The target is a rubrerythrin family protein from a Candidatus Lokiarchaeota archaeon.

Target sequence: MSVVIENLKEALNGESNAKRKYELYAEKAMEENHPEIAHLFKAVSFAESIHIKNHTRALSLLIDSEANLDEFVHVDEVALREKIGDTVSNLEDAIEGETYETKQMYKQFEKNAKSLGNEVAELSFSLARDAEEVHADLFSTYSKHLTKGKSIAKRKIYVCKICGNVEFEEPPENCPVCDHSKTFFEEIDTPN

Starting nanobody, numbered sequentially along the chain: EVQLVESGGGLVQPGGSLRLSCTTSTSISSFNIIGWYRQAPGKQRELVASITSAGRINYADSMKGRFTISRDNARNTVFLEMNNLTTEDTAVYYCNAKYLTPDFTVTNYWGQGTQVTVSS

This is the structural model for those sequences.
Amino acid sequence: MSVVIENLKEALNGESNAKRKYELYAEKAMEENHPEIAHLFKAVSFAESIHIKNHTRALSLLIDSEANLDEFVHVDEVALREKIGDTVSNLEDAIEGETYETKQMYKQFEKNAKSLGNEVAELSFSLARDAEEVHADLFSTYSKHLTKGKSIAKRKIYVCKICGNVEFEEPPENCPVCDHSKTFFEEIDTPN
Amino acid sequence: EVQLVESGGGLVQPGGSLRLSCTTSTSISSFNIIGWYRQAPGKQRELVASITSAGRINYADSMKGRFTISRDNARNTVFLEMNNLTTEDTAVYYCNAKYLTPDFTVTNYWGQGTQVTVSS
């Protein structure tokens, strides 16, 4: 139904803007000598690309053609760059955005897809929603360390290519968000 | 072949309680979403409650806190505890499990259903 198409397009626009925003936040974190925070931003940006991939495939199936994101996704590079603050404020913005996505946007989109029987969209939204909750928690933890002047440990970071979940050091045998094999986790290189 | 088997339905008076069980032939943690739907005569099938692999629970608004979904991974079982039942809860209750494959295909499983009848 058309509301699920609208929801997928809205999610794709939001995730695309978030992906680019987190890339810029990673650059700012490096400039401010916060390489571990930059590493987290880079990893979550990659996770947003997983949500984009899933939502694009769900939309393409629903419209029975290959979705063209250029038609409805607008990433305003200039506006994003004008809104970049210091790393503390960028983490606060990221927490707010991820929390809105989990508590409001994806909650409603998942409900709509479920009630209309669109199972592909339902699962795409459900997986993104559970992964975004992890992202919000991680950003919150890093923000607390930064504001308290505590060092942040250097860690390997992995992202699940199925759902966008983020794990540190060694991924578990099965992803706790989507239950797929640990072989779907990709290590995200530290930023240069 | 994945199988979902519901049990626990039956006849109950208004205000009564029932506990439904759905036992799966495979691990229930492997499903991305597993839960309960119901279909009353002449109505469309509707969500009752579901739980995700991550443990997030969703209830349909109309259940008003009267129903509780839970799972026991060791027994491959999902439960629906239904309290303060009314005649509007009369329906066939179906277990449903959904799984998204790595190739982005939804595998969707339904049980055969268990009848719940609320009548004085």
């Amino acid at each position: 139904m058309s509301v699920v198409i609208e929801n997928l397009k809205e999610a794709l626009n939001g995730e695309s803007n978030a992906k680019r925003k987190y890339e810029l936040y990673a650059e700012k974190a490096m400039e401010e000598n916060h390489p571990e925070i930059a590493h987290l931003f880079k990893a979550v940006s990659f996770a947003e690309s997983i949500h984009i991939k899933n939502h694009t495939r769900a939309l393409s199936l629903l419209i029975d053609s290959e979705a063209n994101l250029d038609e409805f996704v607008h990433v305003d590079e200039v506006a994003l760059r004008e809104k970049i603050g210091d790393t503390v404020s960028n983490l606060e913005d990221a927490i707010e955005g991820e929390t809105y996505e989990t508590k409001q946007m994806y909650k409603q989109f998942e409900k709509n897809a479920k009630s209309l029987g669109n199972e592909v969209a339902e699962l795409s939204f459900s997986l993104a929603r559970d992964a975004e909750e992890v992202h919000a928690d991680l950003f919150s933890t890093y923000s607390k360390h930064l504001t308290k002047g505590k060092s942040i440990a250097k860690r390997k970071i992995y992202v699940c290519k199925i759902c966008g979940n983020v794990e540190f050091e060694e991924p578990p045998e099965n992803c706790p968000v989507c239950d797929h094999s640990k072989t779907f986790f990709e290590e995200i290189d530290t930023p240069n | 072949e994945v199988q979902l088997v519901e049990s626990g339905g039956g006849l109950v008076q208004p205000g009564g309680s029932l506990r439904l069980s759905c036992t799966t032939s495979t691990s229930i943690s492997s499903f991305n979403i597993i839960g309960w739907y119901r279909q009353a005569p002449g109505k469309q099938r509707e969500l009752v409650a579901s739980i995700t692999s991550a443990g997030r629970i969703n209830y349909a608004d109309s259940m008003k806190g009267r129903f509780t979904i839970s799972r026991d991974n060791a027994r491959n079982t999902v439960f629906l505890e239904m309290n303060n039942l009314t005649t509007e809860d009369t329906a066939v209750y179906y277990c449903n499990a959904k799984y998204l494959t790595p190739d982005f295909t939804v595998t969707n499983y339904w049980g055969q259903g268990t009848q719940v009848t609320v009548s004085s």

All structures and binding effects here are computed rather than measured, and could be mistaken.

The modeled complex suggests that A54K, versus the starting design, greatly loosens binding. Ala54, in the binder's CDR2, packs against the target's Asp130, and lysine adds a salt bridge to that contact. However, the binder's Thr52 loses its hydrogen bond to the same aspartate, and its Asp103 loses a backbone hydrogen bond to the target's Arg57. The long side chain probably disturbs a fit that suits a small residue. The starting design remains the current lead.

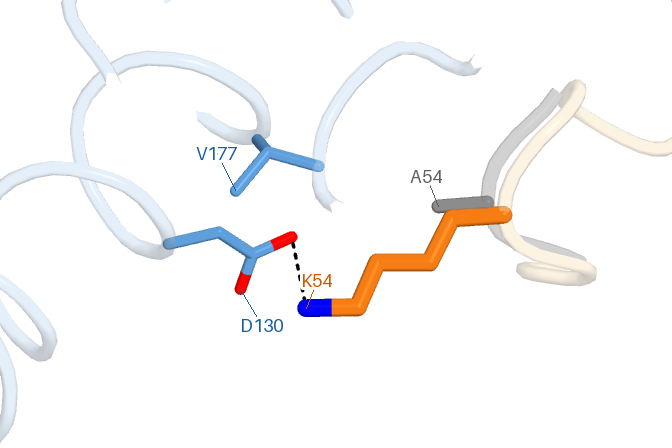
A54K near the target's Asp130 and Val177, with the old binder laid onto the new pose, the old side chain gray, the new one orange and target residues blue. In every panel, a dashed line is a polar contact in that particular model; the text counts only contacts that most of the models share.

Engineered into the current lead, S53R/L100V is predicted to tighten binding. In CDR2, Ser53 rests against the target's Cys178. Arginine instead lies along Pro176 and Val177, hydrogen-bonds to the backbone of Cys175 and forms a salt bridge with Asp179. In CDR3, Val100 keeps leucine's packing on the target's Leu123 and its backbone hydrogen bond to His180. The binder's Phe104 also shifts, leaving the target's Ala58 and gaining Leu123, Ser124 and Leu127. Either mutation could be responsible for the gain, and both are carried forward.

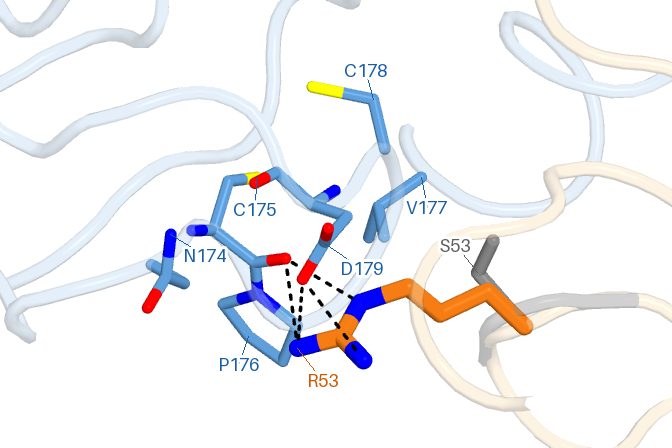
S53R beside the target loop from Asn174 to Asp179.

N108S pushes predicted binding upward. Asn108, in CDR3, both packs against and hydrogen-bonds to the target's Glu119, whereas serine keeps only the hydrogen bond. A shorter donor may meet the carboxylate more comfortably, though the contacts alone do not explain the improvement. Ser108 joins the current lead.

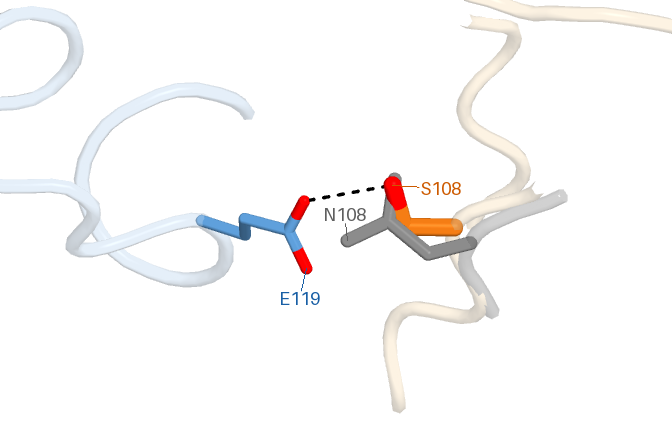
N108S with the target's Glu119.

In the T101S variant, the binder's modeled hold on the target is essentially unchanged. Threonine and serine at this CDR3 position both merely graze the target's His180, so the lost methyl group apparently contributes little. Thr101 stays.

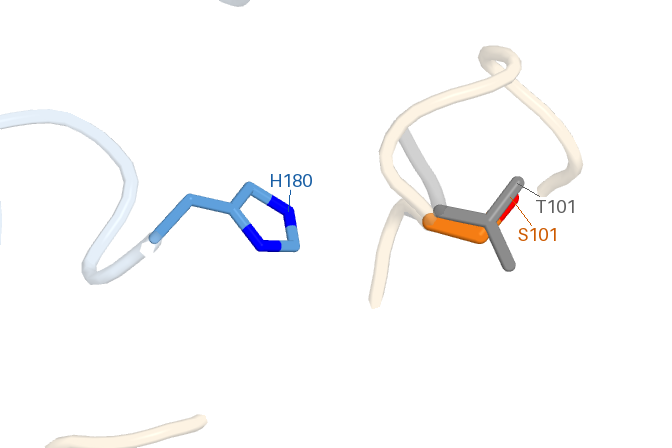
T101S near the target's His180.

The model suggests that V106K leaves affinity lower than before. Val106, in CDR3, sits against the target's Glu119, Val120 and Leu123. Lysine forms a salt bridge with Glu119 and still touches Val120, but it gives up Leu123, as does the binder's Phe104. An exposed ion pair, competing with water, is probably poor compensation for this nonpolar packing, even with some new contacts elsewhere. Valine is retained.

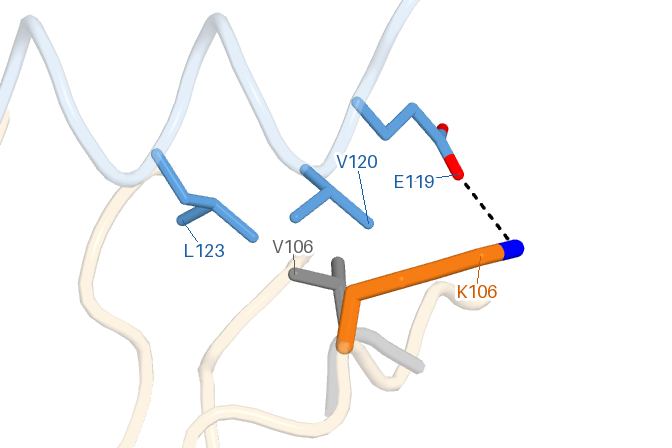
V106K with the target's Glu119, Val120 and Leu123.

Set against the current lead, P102Q roughly matches it in predicted binding. Pro102, in CDR3, lies against the target's His180 and Phe184, and glutamine keeps only Phe184. Neither the rigid ring nor its contact with the histidine seems essential, but the mutation offers no advantage and is set aside.

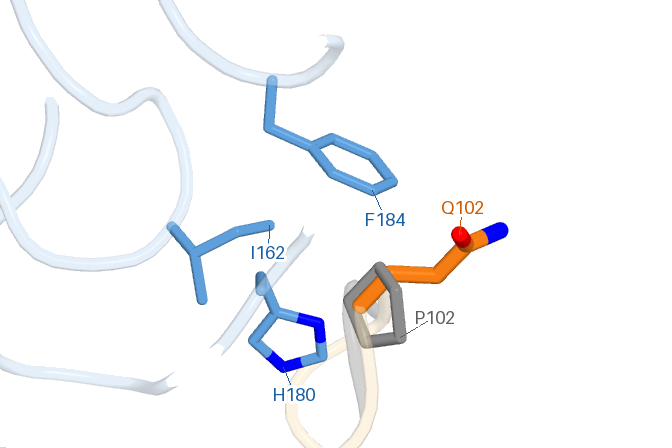
P102Q near the target's Ile162, His180 and Phe184.

The modeled complex suggests that K98T/D103P loosens binding. Lys98, in CDR3, extends over the target's Glu119, Glu122 and Leu123 and forms a salt bridge with Glu122. Threonine, short and uncharged, only brushes Leu123. Farther along the loop, Asp103 has a marginal contact with the target's Arg57, proline has no stable contact, and the neighboring Phe104 comes away from the target's Leu123. Losing the lysine from an acidic patch is a plausible cause, but proline may also distort the loop. Neither mutation is kept.

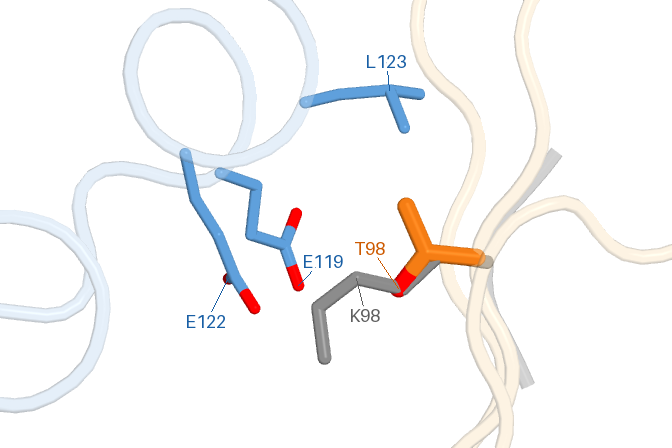
K98T with the target's Glu119, Glu122 and Leu123.

Introduced into the current lead, F104L is predicted to loosen binding greatly. The ring of this CDR3 phenylalanine nestles among the target's Asn54, Val120, Leu123, Ser124 and Leu127, while leucine in this model holds only Asn54. The binder's Asn32, Arg53 and Lys98 also lose some packing, although its Pro102 gains the target's Ile162. The smaller side chain appears to seat poorly in this particular pose, and Phe104 stays.

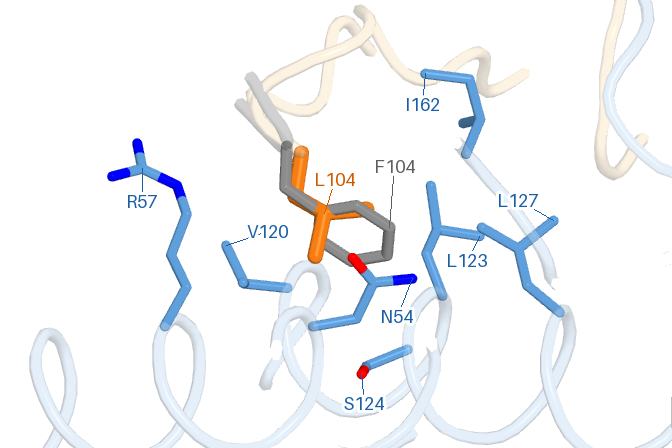
F104L amid the target's Asn54, Arg57, Val120, Leu123, Ser124 and Leu127.

I33T moves predicted binding neither up nor down. Ile33, in CDR1, packs against the target's Glu122 and Leu123, which the smaller, more polar threonine scarcely reaches. Meanwhile the binder's Ser50 gains a hydrogen bond to the target's Lys114, and its Arg53 gains contact with Cys178. These may offset the loss, or the isoleucine may simply matter little. The current lead is unchanged.

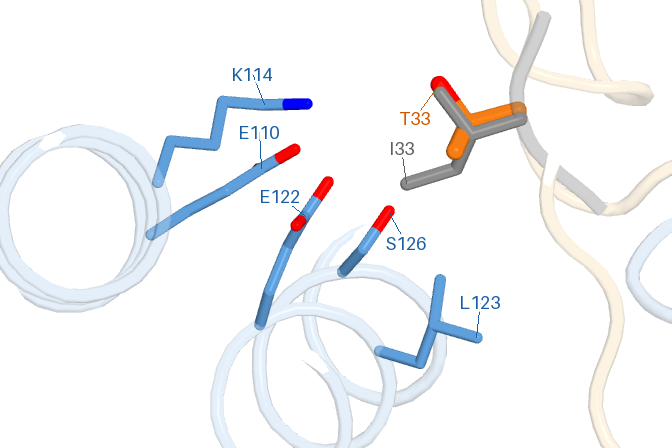
I33T near the target's Lys114, Glu122, Leu123 and Ser126.

In the V100I/P102M variant, the binder's predicted hold on the target is much weaker. In the current lead, Val100 makes a backbone hydrogen bond to the target's His180, and Pro102 lies against His180 and Phe184. The variant yields no reliable bound structure, so its contacts cannot be read. Added bulk at both CDR3 positions might crowd the loop, but leucine at 100 and glutamine at 102 are each accommodated in other designs, and the cause remains uncertain. Both mutations are dropped.

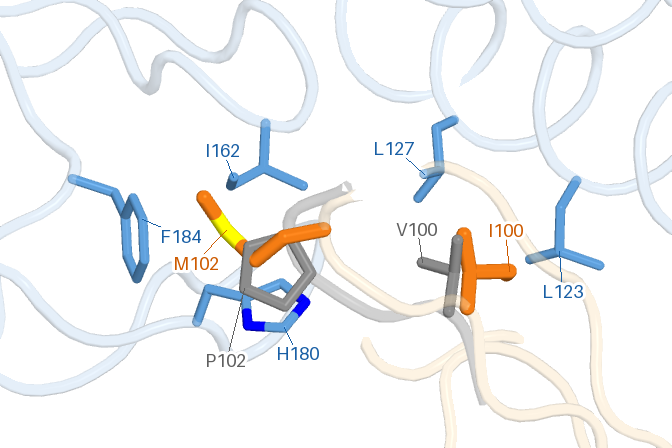
V100I/P102M laid onto the earlier design's pose, near the target's Leu123, Leu127, His180 and Phe184.

The model suggests that N58D leaves affinity higher than before. Asn58, in CDR2, hydrogen-bonds to the target's Glu110 and Arg129. Aspartate forms a salt bridge with Arg129, at the price of placing a negative charge near Glu110. The attraction evidently outweighs the repulsion, perhaps because the binder's Arg56 already pairs with Glu110 and itself lies close to Arg129, so an acid could help balance the cluster. The binder's Asn32 also gains packing on the target's Leu127. Asp58 enters the current lead.

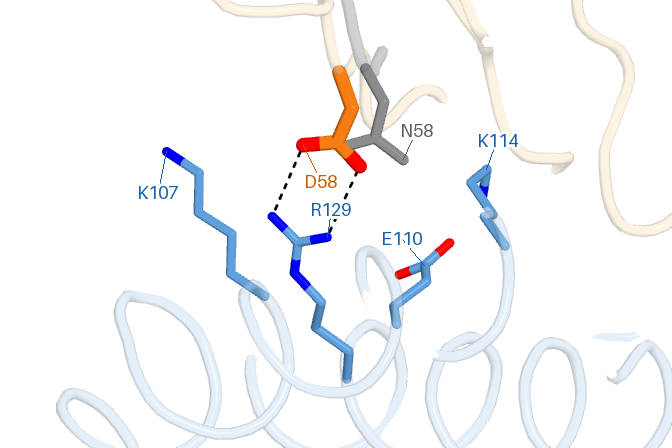
N58D with the target's Lys107, Glu110, Lys114 and Arg129.

Tested against the current lead that now carries Asp58, F104L about equals it in predicted binding. Leucine again lacks the ring's contacts with the target's Leu123 and Leu127, but this time it keeps Val120 and Ser124 along with Asn54, and adds Arg57. The binder's Tyr99 and Pro102 gain contacts with the target's His180 and Ile162, respectively. Leucine can therefore occupy this site, and the earlier large loss cannot mean that an aromatic ring is required. The contacts do not show why a mutation in CDR2 would alter this tolerance. Phe104 is retained.

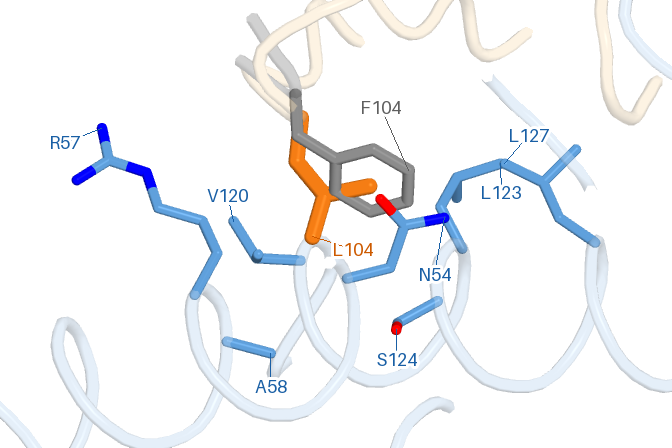
F104L among the target's Asn54, Arg57, Ala58, Val120, Leu123, Ser124 and Leu127.

The modeled complex suggests that D103G does not appreciably change binding. Aspartate and glycine alike make only glancing contact with the target's Arg57, so this CDR3 side chain seems dispensable. That points to the loss of Lys98 or to proline's backbone constraint, rather than the missing acid, as the trouble in K98T/D103P. Asp103 stays.

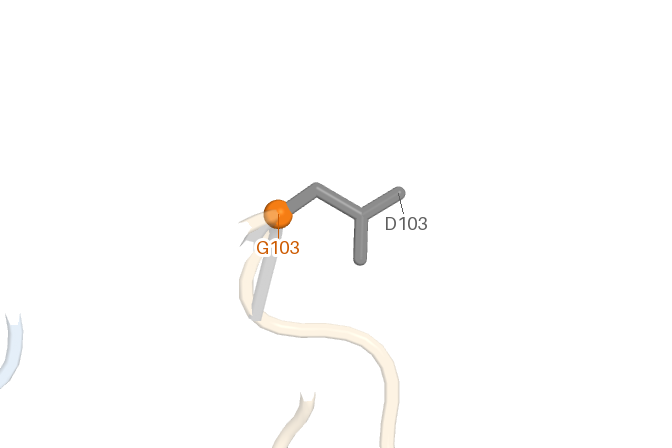
D103G, with no target residue close enough to be drawn.

Engineered into the current lead, the reversion R53S is expected to preserve binding. The binder gives up arginine's salt bridge with the target's Asp179, its hydrogen bond to Cys175 and its packing along that loop. Serine instead hydrogen-bonds to the backbone of the target's Val177, and the binder's Thr105 gains a hydrogen bond to Arg57. The arginine's extensive contacts thus appear replaceable, which cautions against crediting it alone for the gain from S53R/L100V. Arg53 remains in the current lead.

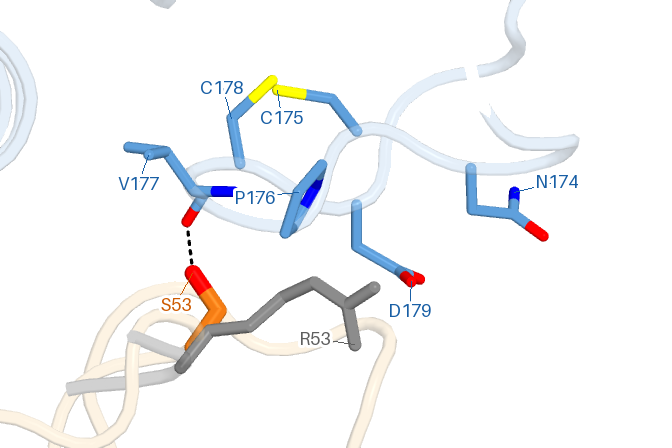
R53S beside the target loop from Asn174 to Asp179.

R53L/V100E pushes predicted binding downward. Leu53 packs on the target's Pro176, Cys178 and Asp179 but makes no polar bond to the loop, unlike arginine or serine. Glu100 keeps the backbone hydrogen bond to the target's His180 and brings a charged side chain against the nonpolar Leu123, while the binder's Phe104 loses both Val120 and Leu123. Desolvating that carboxylate could be costly, though the two mutations cannot be judged separately. Neither is adopted.

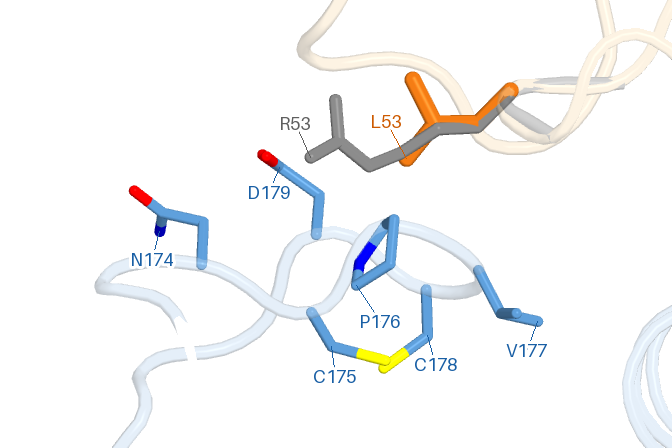
R53L beside the target's Pro176, Val177, Cys178 and Asp179.

In the R53K/F104L variant, the binder's modeled hold on the target is about the same. Lysine reproduces arginine's packing and its salt bridge with the target's Asp179, without the hydrogen bond to Cys175. Leu104 sits against the target's Asn54, Arg57, Val120 and Ser124, as it does when introduced alone into this lead. Both conservative mutations appear tolerated, and the current lead stands.

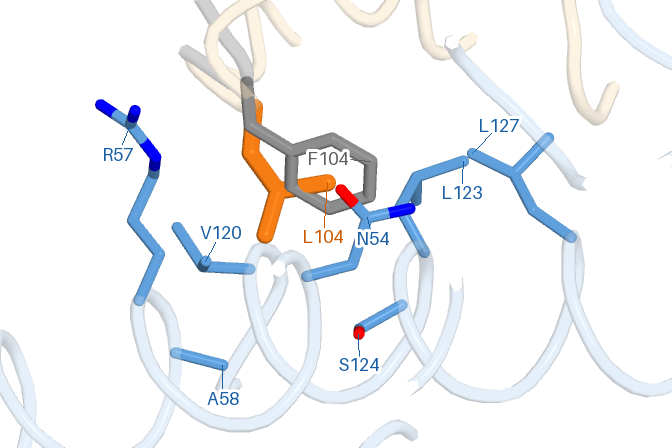
F104L in the R53K/F104L variant, with the target's Asn54, Arg57, Val120, Leu123, Ser124 and Leu127.

The best design overall carries S53R/N58D/L100V/N108S. It is predicted to bind far better than the starting nanobody, and its interface is modeled with confidence.

Final sequence: EVQLVESGGGLVQPGGSLRLSCTTSTSISSFNIIGWYRQAPGKQRELVASITRAGRIDYADSMKGRFTISRDNARNTVFLEMNNLTTEDTAVYYCNAKYVTPDFTVTSYWGQGTQVTVSS

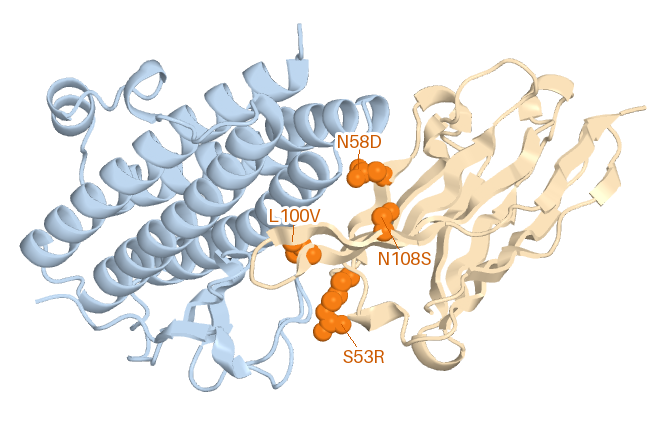
The whole final complex, with the target pale blue, the binder pale orange and the side chains that differ from the start as orange spheres.

The predictions favor a binder that covers the target's helical patch at Val120, Leu123 and Leu127 with nonpolar CDR3 side chains: valine at 106 and phenylalanine at 104, where leucine serves in some backgrounds. Beside that patch, the target's Glu119 and Glu122 are well matched by a small hydrogen-bond donor at binder position 108 and, probably, lysine at 98. Valine at 100 is suitable, with its backbone bonded to the target's His180.

In CDR2, the predictions favor aspartate at 58 facing the target's Arg129, and a small residue at 54, leaving Thr52 and the unvaried Arg56 to engage the target's Asp130. Position 53 accepts arginine, lysine or serine, each making a polar contact with the target loop from Cys175 to Asp179. Binder positions 33, 101, 102 and 103 tolerate the single mutations tried.

The predictions disfavor lysine at 54 or 106, where a new salt bridge comes at the expense of existing contacts. They also disfavor the combinations K98T/D103P, R53L/V100E and, especially, V100I/P102M.